Researcher: The target is TrmO, the tRNA (N6-threonylcarbamoyladenosine(37)-N6)-methyltransferase of an Aerophobetes bacterium, possibly just one domain: MIHQFKPIGVVHCKLKKLEDVPFHWKVSEVEGKIEIFKEFKDGLKGIERFSHIAVIFIFHKSKGYQLVQTARDGNVRGVFATGSPLRPNPIGLSILKLLKVKDNILYVRWLDMVDGTPVLDIKPFHFSEIEKKFC

The starting nanobody, numbered sequentially, is: QVQLAESGGGLVQPGGSLRLSCSASGGTFSKYTMGWYRQAPGKQRELVASINHKPGGKTNYADSVKGRFTISRDNVEKRVYLEMNNLKPEDTAVYYCNALGNRAGYWGQGTQVTVSS

Computed backbone of the complex, before any changes:
């Protein structure tokens, strides 16, 4: 059985080419916007209280997958032990800093995806609550 | 966006040699890990050889091809090569070129290699 998903929004940022994208949000200082399509705008109610969000997006320029591949460090790994875009469902997950919300626009930092990247979903992310559980 | 095209496949006798070539267009070739994968009938596609984008070009080879196959890349001409020596019937497969970046991976259409008497 196949489940279909539609984007709820799109990324706007200065990174126009895939080769210019930071390899991970942890090393990114890129700022930009996530536009939430107006039909979904009401889903943003209350999101401004969070300092960070998990953004689930599509590696929309990637095609196909490989279960065993060479990782960024040059070692051979299974795809689920990597963040590689060559995965069965080309879904990415990044943690972004939420700077402000205005209407249907989220202003964010730590972007690690190219301009025009489709966004599938957004969830709040709590660094401090994860640490409290394990400390 | 990167587009990949393989060439150099064909029919060869056991013990023979072939050189596969993969040309890339679009994107910045020097930022991609390049690889050759192969798929024999009824089998899953498998890594044959890879070469990363860093200086010195770290390589990996499947155990079944070590010492017989050599991967190399030319960042100026945007090409990756697979030298295949001492070919065996079990090397018969469609060989695919792959380019893997941080946010996208790309495949060629494949080139058939057949090793038969």

All structures and binding outcomes here are computed, not measured.

If I introduce G105→R in the binder's CDR3, does predicted binding go down?

Modeller: Yes, it drops sharply. G105 makes a backbone hydrogen bond to target loop residue S62. With arginine, no reliable bound arrangement emerges, so there are no new contacts to interpret. A long side chain may simply have no room where the backbones approach.

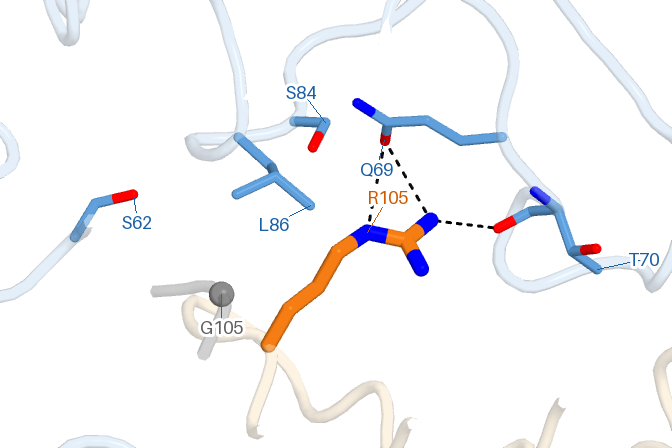
G105→R near target S62, Q69, T70, S84 and L86, with the old side chain gray, the new one orange and target residues blue. Dashes in these pictures mark polar contacts in a single prediction; only those that persist from model to model count as bonds in the text.

Researcher: Does T28→N in CDR1 weaken or strengthen the modelled grip?

Modeller: Neither, it is essentially unchanged. Threonine touches and hydrogen-bonds to E19, in a target helix. Asparagine keeps only the touch, and binder K31 stops resting against E19. That hydrogen bond seems dispensable.

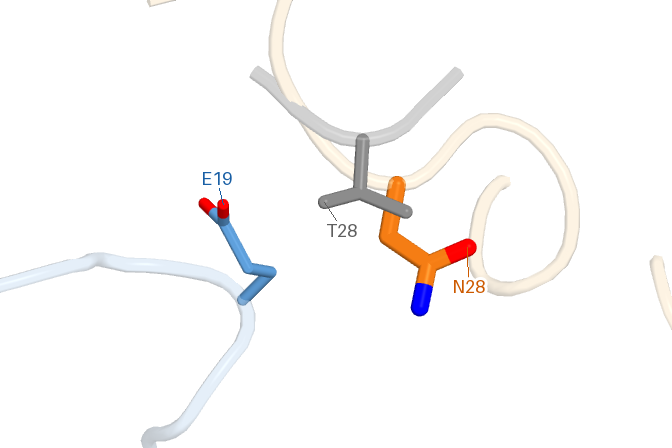
T28→N beside target E19.

Researcher: Statement: A104→D in CDR3 would impair recognition. True?

Modeller: Not true; predicted recognition stays steady. Alanine lies against target K61 and S62, whereas aspartate meets target L18 and forms no salt bridge with K61. Binder N102 gains hydrogen bonds to the target backbone at P22 and F23, so gains and losses may cancel.

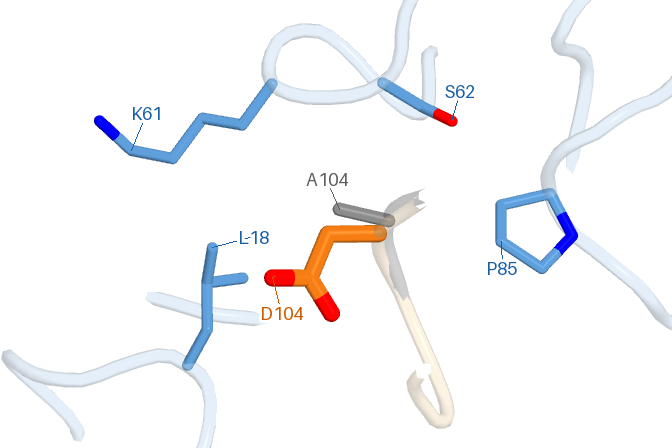
A104→D with target L18, K61, S62 and P85.

Researcher: Does the CDR1 variant G27→S gain or lose affinity against the incumbent, our best design so far?

Modeller: Neither; computed affinity is conserved. Glycine only grazes target E19, while serine contacts it and adds a hydrogen bond. However, binder T28 loses its own bond to E19, and binder K31 loses some contact. The glutamate seems merely to change partners.

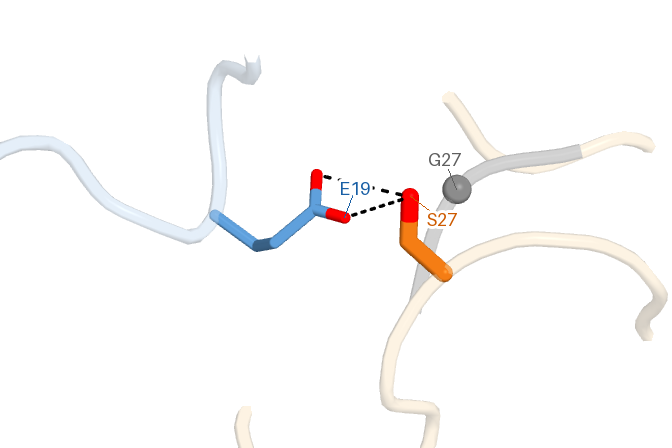
G27→S beside target E19.

Researcher: With R103→W in CDR3, is binding tightened or loosened?

Modeller: Seemingly neither, in the prediction. Arginine touches target V21 and F59, and holds target D112 through a salt bridge and a backbone hydrogen bond. Tryptophan gives up D112 for a largely hydrophobic pocket formed by L18, V21, F57, F59, M113, V114 and T117. The extra burial plausibly just offsets the lost polar bonds, including one from binder W107 to the target's K63 backbone.

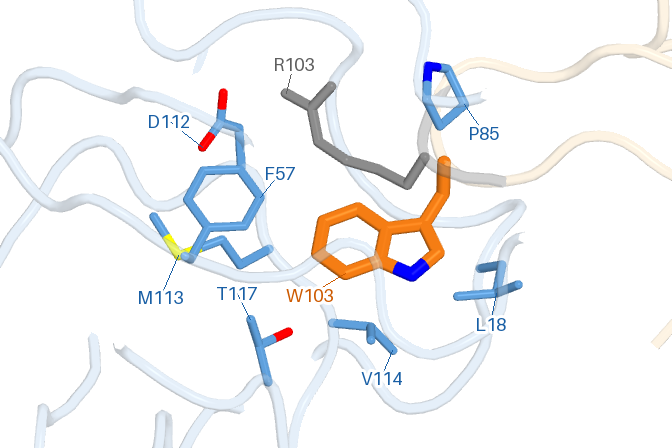
R103→W among target L18, F57, P85, D112, M113, V114 and T117.

Researcher: Characterise the effect of K54→G in CDR2.

Modeller: Neutral: predicted binding is unaltered. Lysine only brushes target R72, and glycine has no lasting contact. Binder N52 picks up target G74 while a few contacts elsewhere fade. The lysine apparently contributes little.

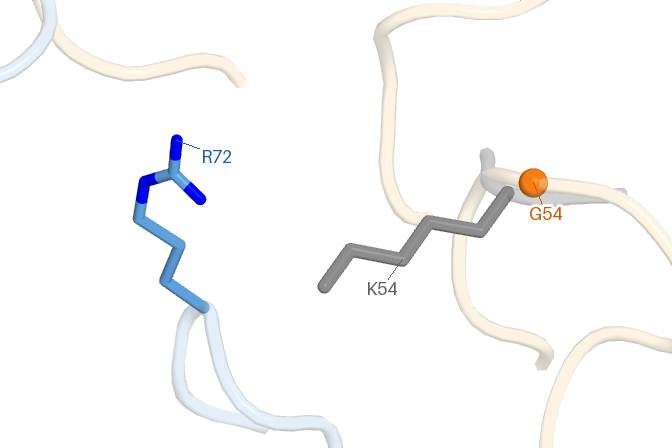
K54→G near target R72.

Researcher: So if I introduce G105→A in CDR3, does binding go down?

Modeller: Yes, the prediction drops. Alanine touches target L86, but the backbone hydrogen bond to target S62 disappears. Binder N52, H53 and L100 gain contacts while T28 slips away from target E19. Taken with arginine, this suggests that even a methyl group disturbs the close fit here.

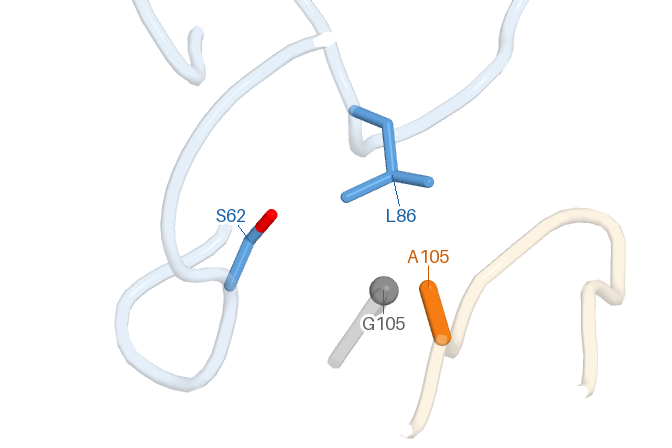
G105→A with target S62 and L86.

Researcher: Does G27→P in CDR1 weaken or strengthen the grip?

Modeller: Neither, the modelled grip is much the same. Proline, like glycine, hardly reaches target E19, and binder T28 again loses its hydrogen bond there. This position seems to tolerate a stiffer backbone.

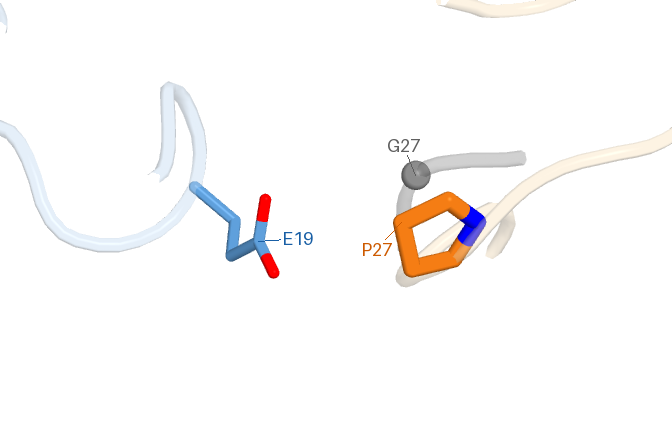
G27→P near target E19.

Researcher: Statement: T33→S in CDR1 would impair recognition. True?

Modeller: True, predicted recognition is impaired. Threonine rests against T70 on a target strand, and serine, a methyl group shorter, keeps no steady contact. Binder T28 and R103 also lose some contact with target E19 and D112, respectively. The methyl may help seat the binder.

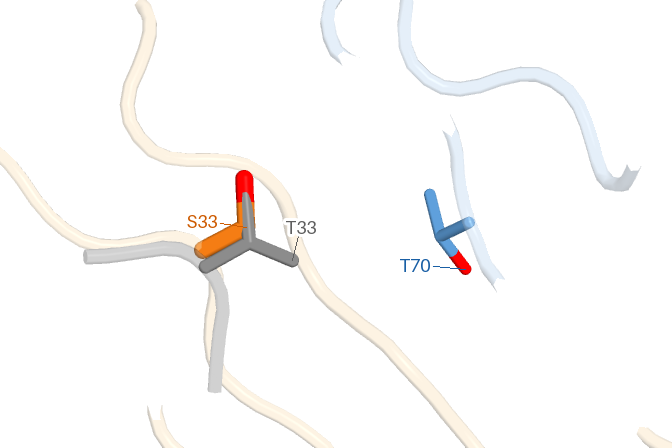
T33→S beside target T70.

Researcher: Does the CDR3 variant R103→Y gain or lose affinity against the incumbent?

Modeller: It gains predicted affinity and becomes the incumbent. Tyrosine abandons the salt bridge with target D112 and settles among target L18, V21, F59, H60, K61, M113, V114 and T117. It also hydrogen-bonds to H60, T117 and the backbone of I58. Binder N102 gains contact with target V21 and P22, and binder W107 with target L86. Tryptophan occupied much of this pocket without a gain, so the advantage probably lies in combining a ring with well-placed hydrogen bonds.

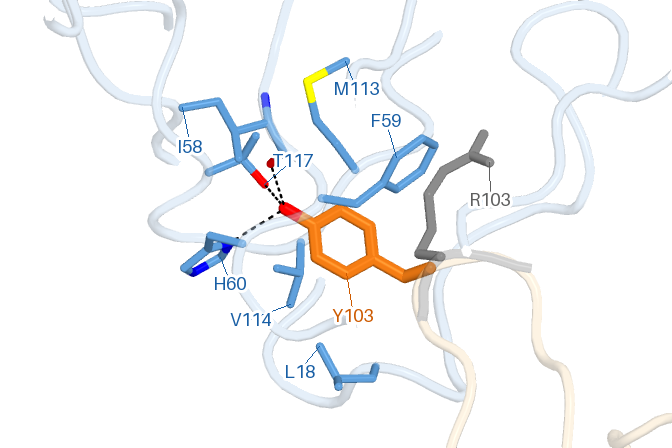
R103→Y among target L18, I58, F59, H60, M113, V114 and T117.

Researcher: With Y106→F in CDR3, is binding tightened or loosened?

Modeller: Tightened, by the look of the prediction, so F106 joins Y103 in the incumbent. Tyrosine only skims target L18, whereas phenylalanine sits against it. Removing the hydroxyl plausibly suits that nonpolar neighbour. CDR1 adjusts too: binder Y32 and the T28 backbone gain hydrogen bonds to target E19, while binder K31 loses one.

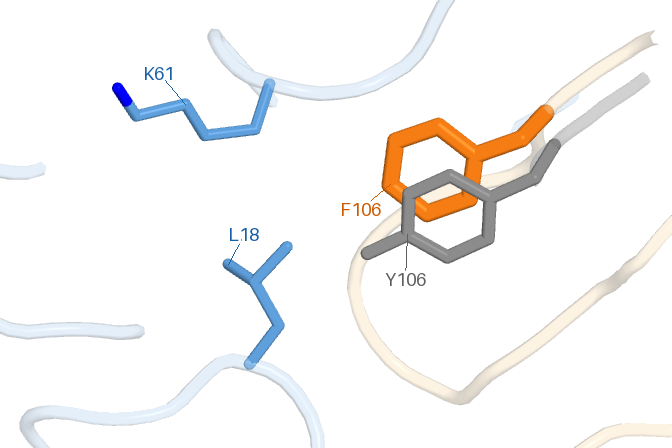
Y106→F with target L18 and K61.

Researcher: Characterise the effect of N102→Y in CDR3.

Modeller: Unfavourable: predicted binding suffers. Asparagine nestles against the target's V21, P22 and F23 loop, hydrogen-bonding to the V21 backbone and to target R72. Tyrosine retains only the F23 contact, and binder H53 also loses its bond to R72. The ring is probably too bulky to replace a compact polar bridge.

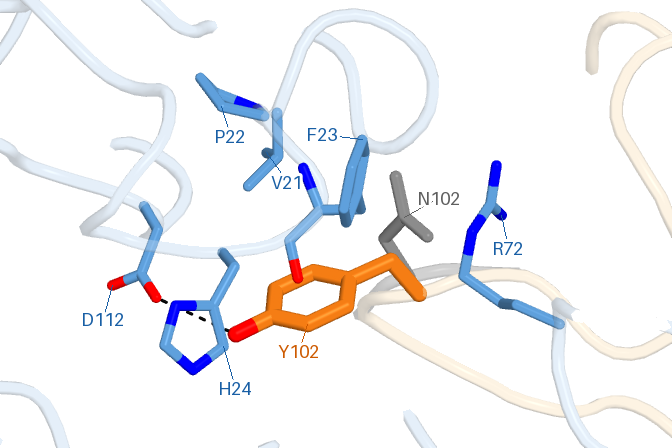
N102→Y with target V21, P22, F23, H24, R72 and D112.

Researcher: If I introduce G105→R into the present incumbent, does binding go down?

Modeller: Yes, predicted binding falls steeply, again without a credible docked structure. Here glycine hydrogen-bonds through its backbone to both S62 and K63 of the target. The CDR3 replacements carried forward do not appear to make room for arginine.

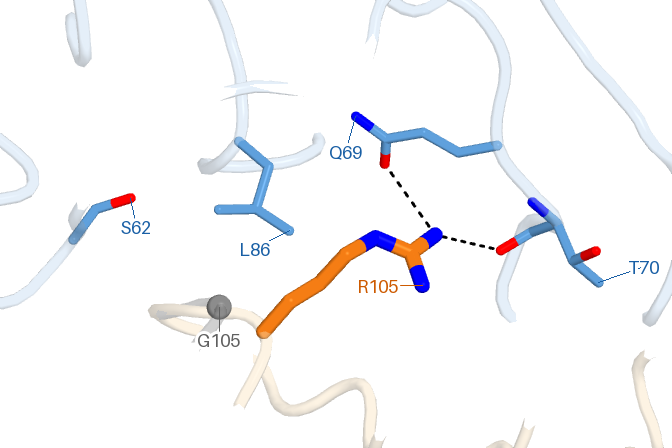
G105→R near target S62, Q69, T70 and L86.

Researcher: Does T28→E in CDR1 weaken or strengthen the grip?

Modeller: Neither, the computed grip is essentially unchanged. Glutamate keeps threonine's contact and backbone hydrogen bond with target E19, and adds a salt bridge to target K17. It also brings its negative charge close to E19, so attraction and repulsion may balance.

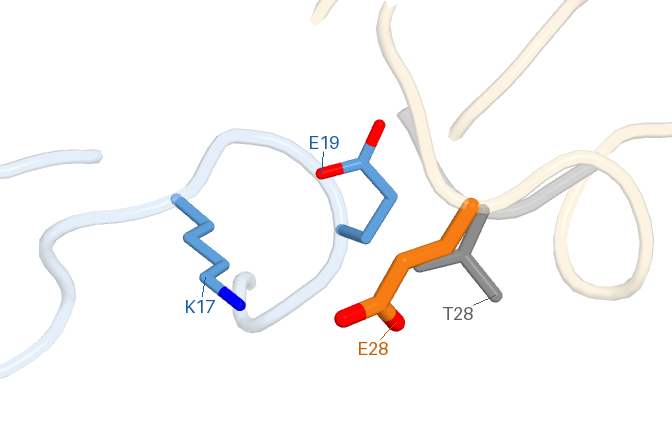
T28→E with target K17 and E19.

Researcher: Statement: Y103→K in CDR3 would impair recognition. True?

Modeller: True, modelled recognition is impaired. Lysine behaves like the original arginine, touching target V21 and F59 and forming a salt bridge with target D112. Tyrosine's hydrogen bonds and much of its pocket contact vanish, and binder N102 lets go of target V21. Charge pairing seems a poor exchange for that fit.

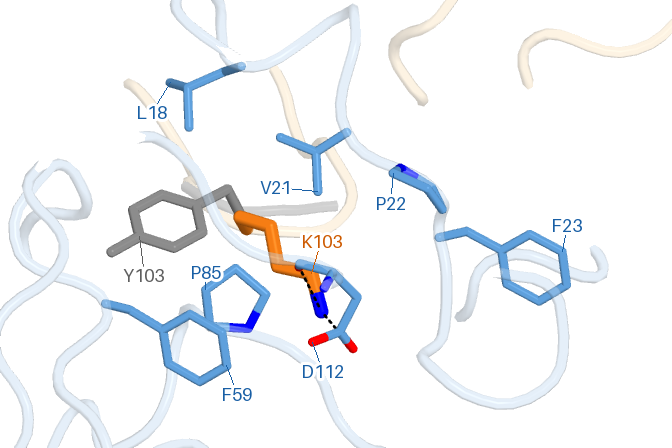
Y103→K among target L18, V21, P22, F23, F59, P85 and D112.

Researcher: Does the CDR1 variant T28→S gain or lose affinity against the incumbent?

Modeller: Neither; predicted affinity is conserved. Serine keeps both the contact and the backbone hydrogen bond with target E19, the latter needing no particular side chain. Binder Y32 loses its hold on E19 at no evident cost, which suggests that the L18 contact matters more to the earlier F106 gain.

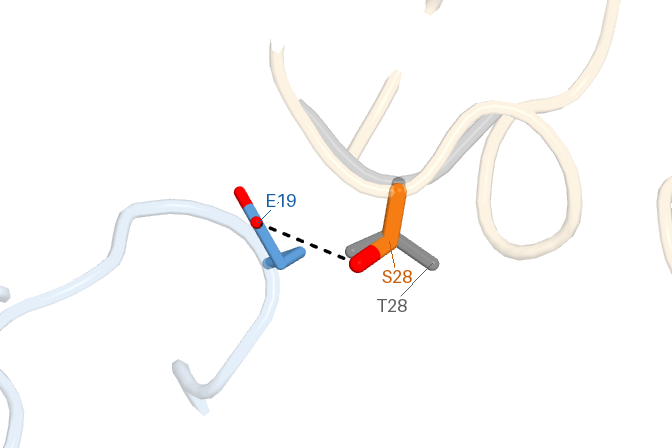
T28→S beside target E19.

Researcher: Which design is best overall?

Modeller: The incumbent carrying R103→Y and Y106→F, predicted to bind far better than the start, with a confidently modelled interface: QVQLAESGGGLVQPGGSLRLSCSASGGTFSKYTMGWYRQAPGKQRELVASINHKPGGKTNYADSVKGRFTISRDNVEKRVYLEMNNLKPEDTAVYYCNALGNYAGFWGQGTQVTVSS

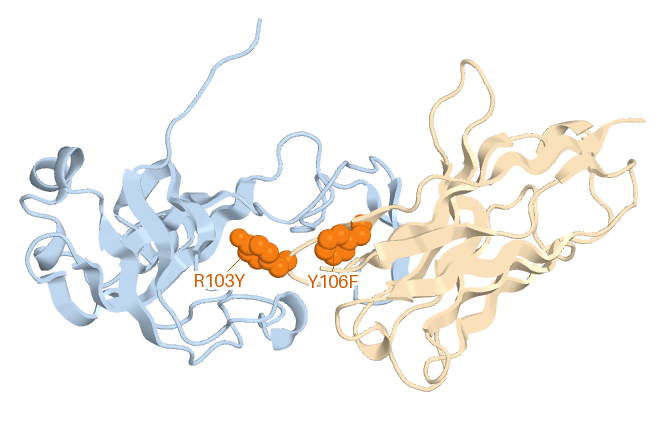
The whole final complex, with the target pale blue, the binder pale orange and the side chains that differ from the start as orange spheres.

Researcher: What does this target want from a binder?

Modeller: The predictions favour a closely fitted CDR3. Binder position 103 does best with tyrosine, which fills the pocket around target F59 and M113 while hydrogen-bonding to I58, H60 and T117. Position 106 prefers phenylalanine against target L18. Position 102 suits a compact asparagine bridging target V21 and R72, and 105 favours glycine beside target S62 and K63. Threonine is preferred to serine at 33, although its contact with target T70 is not evident in the final model.

Binder Y37, R45 and W107 around target Q66, along with L47, S50, K58 and N60 along the target's T70 to V76 stretch, supply further contacts, but their preferences are untested. Binder positions 27, 28, 54 and 104 tolerate the replacements tried, and reshuffling bonds to target E19 brings little. The predictions argue against adding a side chain at 105, putting a bulky ring at 102, or trading the tyrosine at 103 for a salt bridge.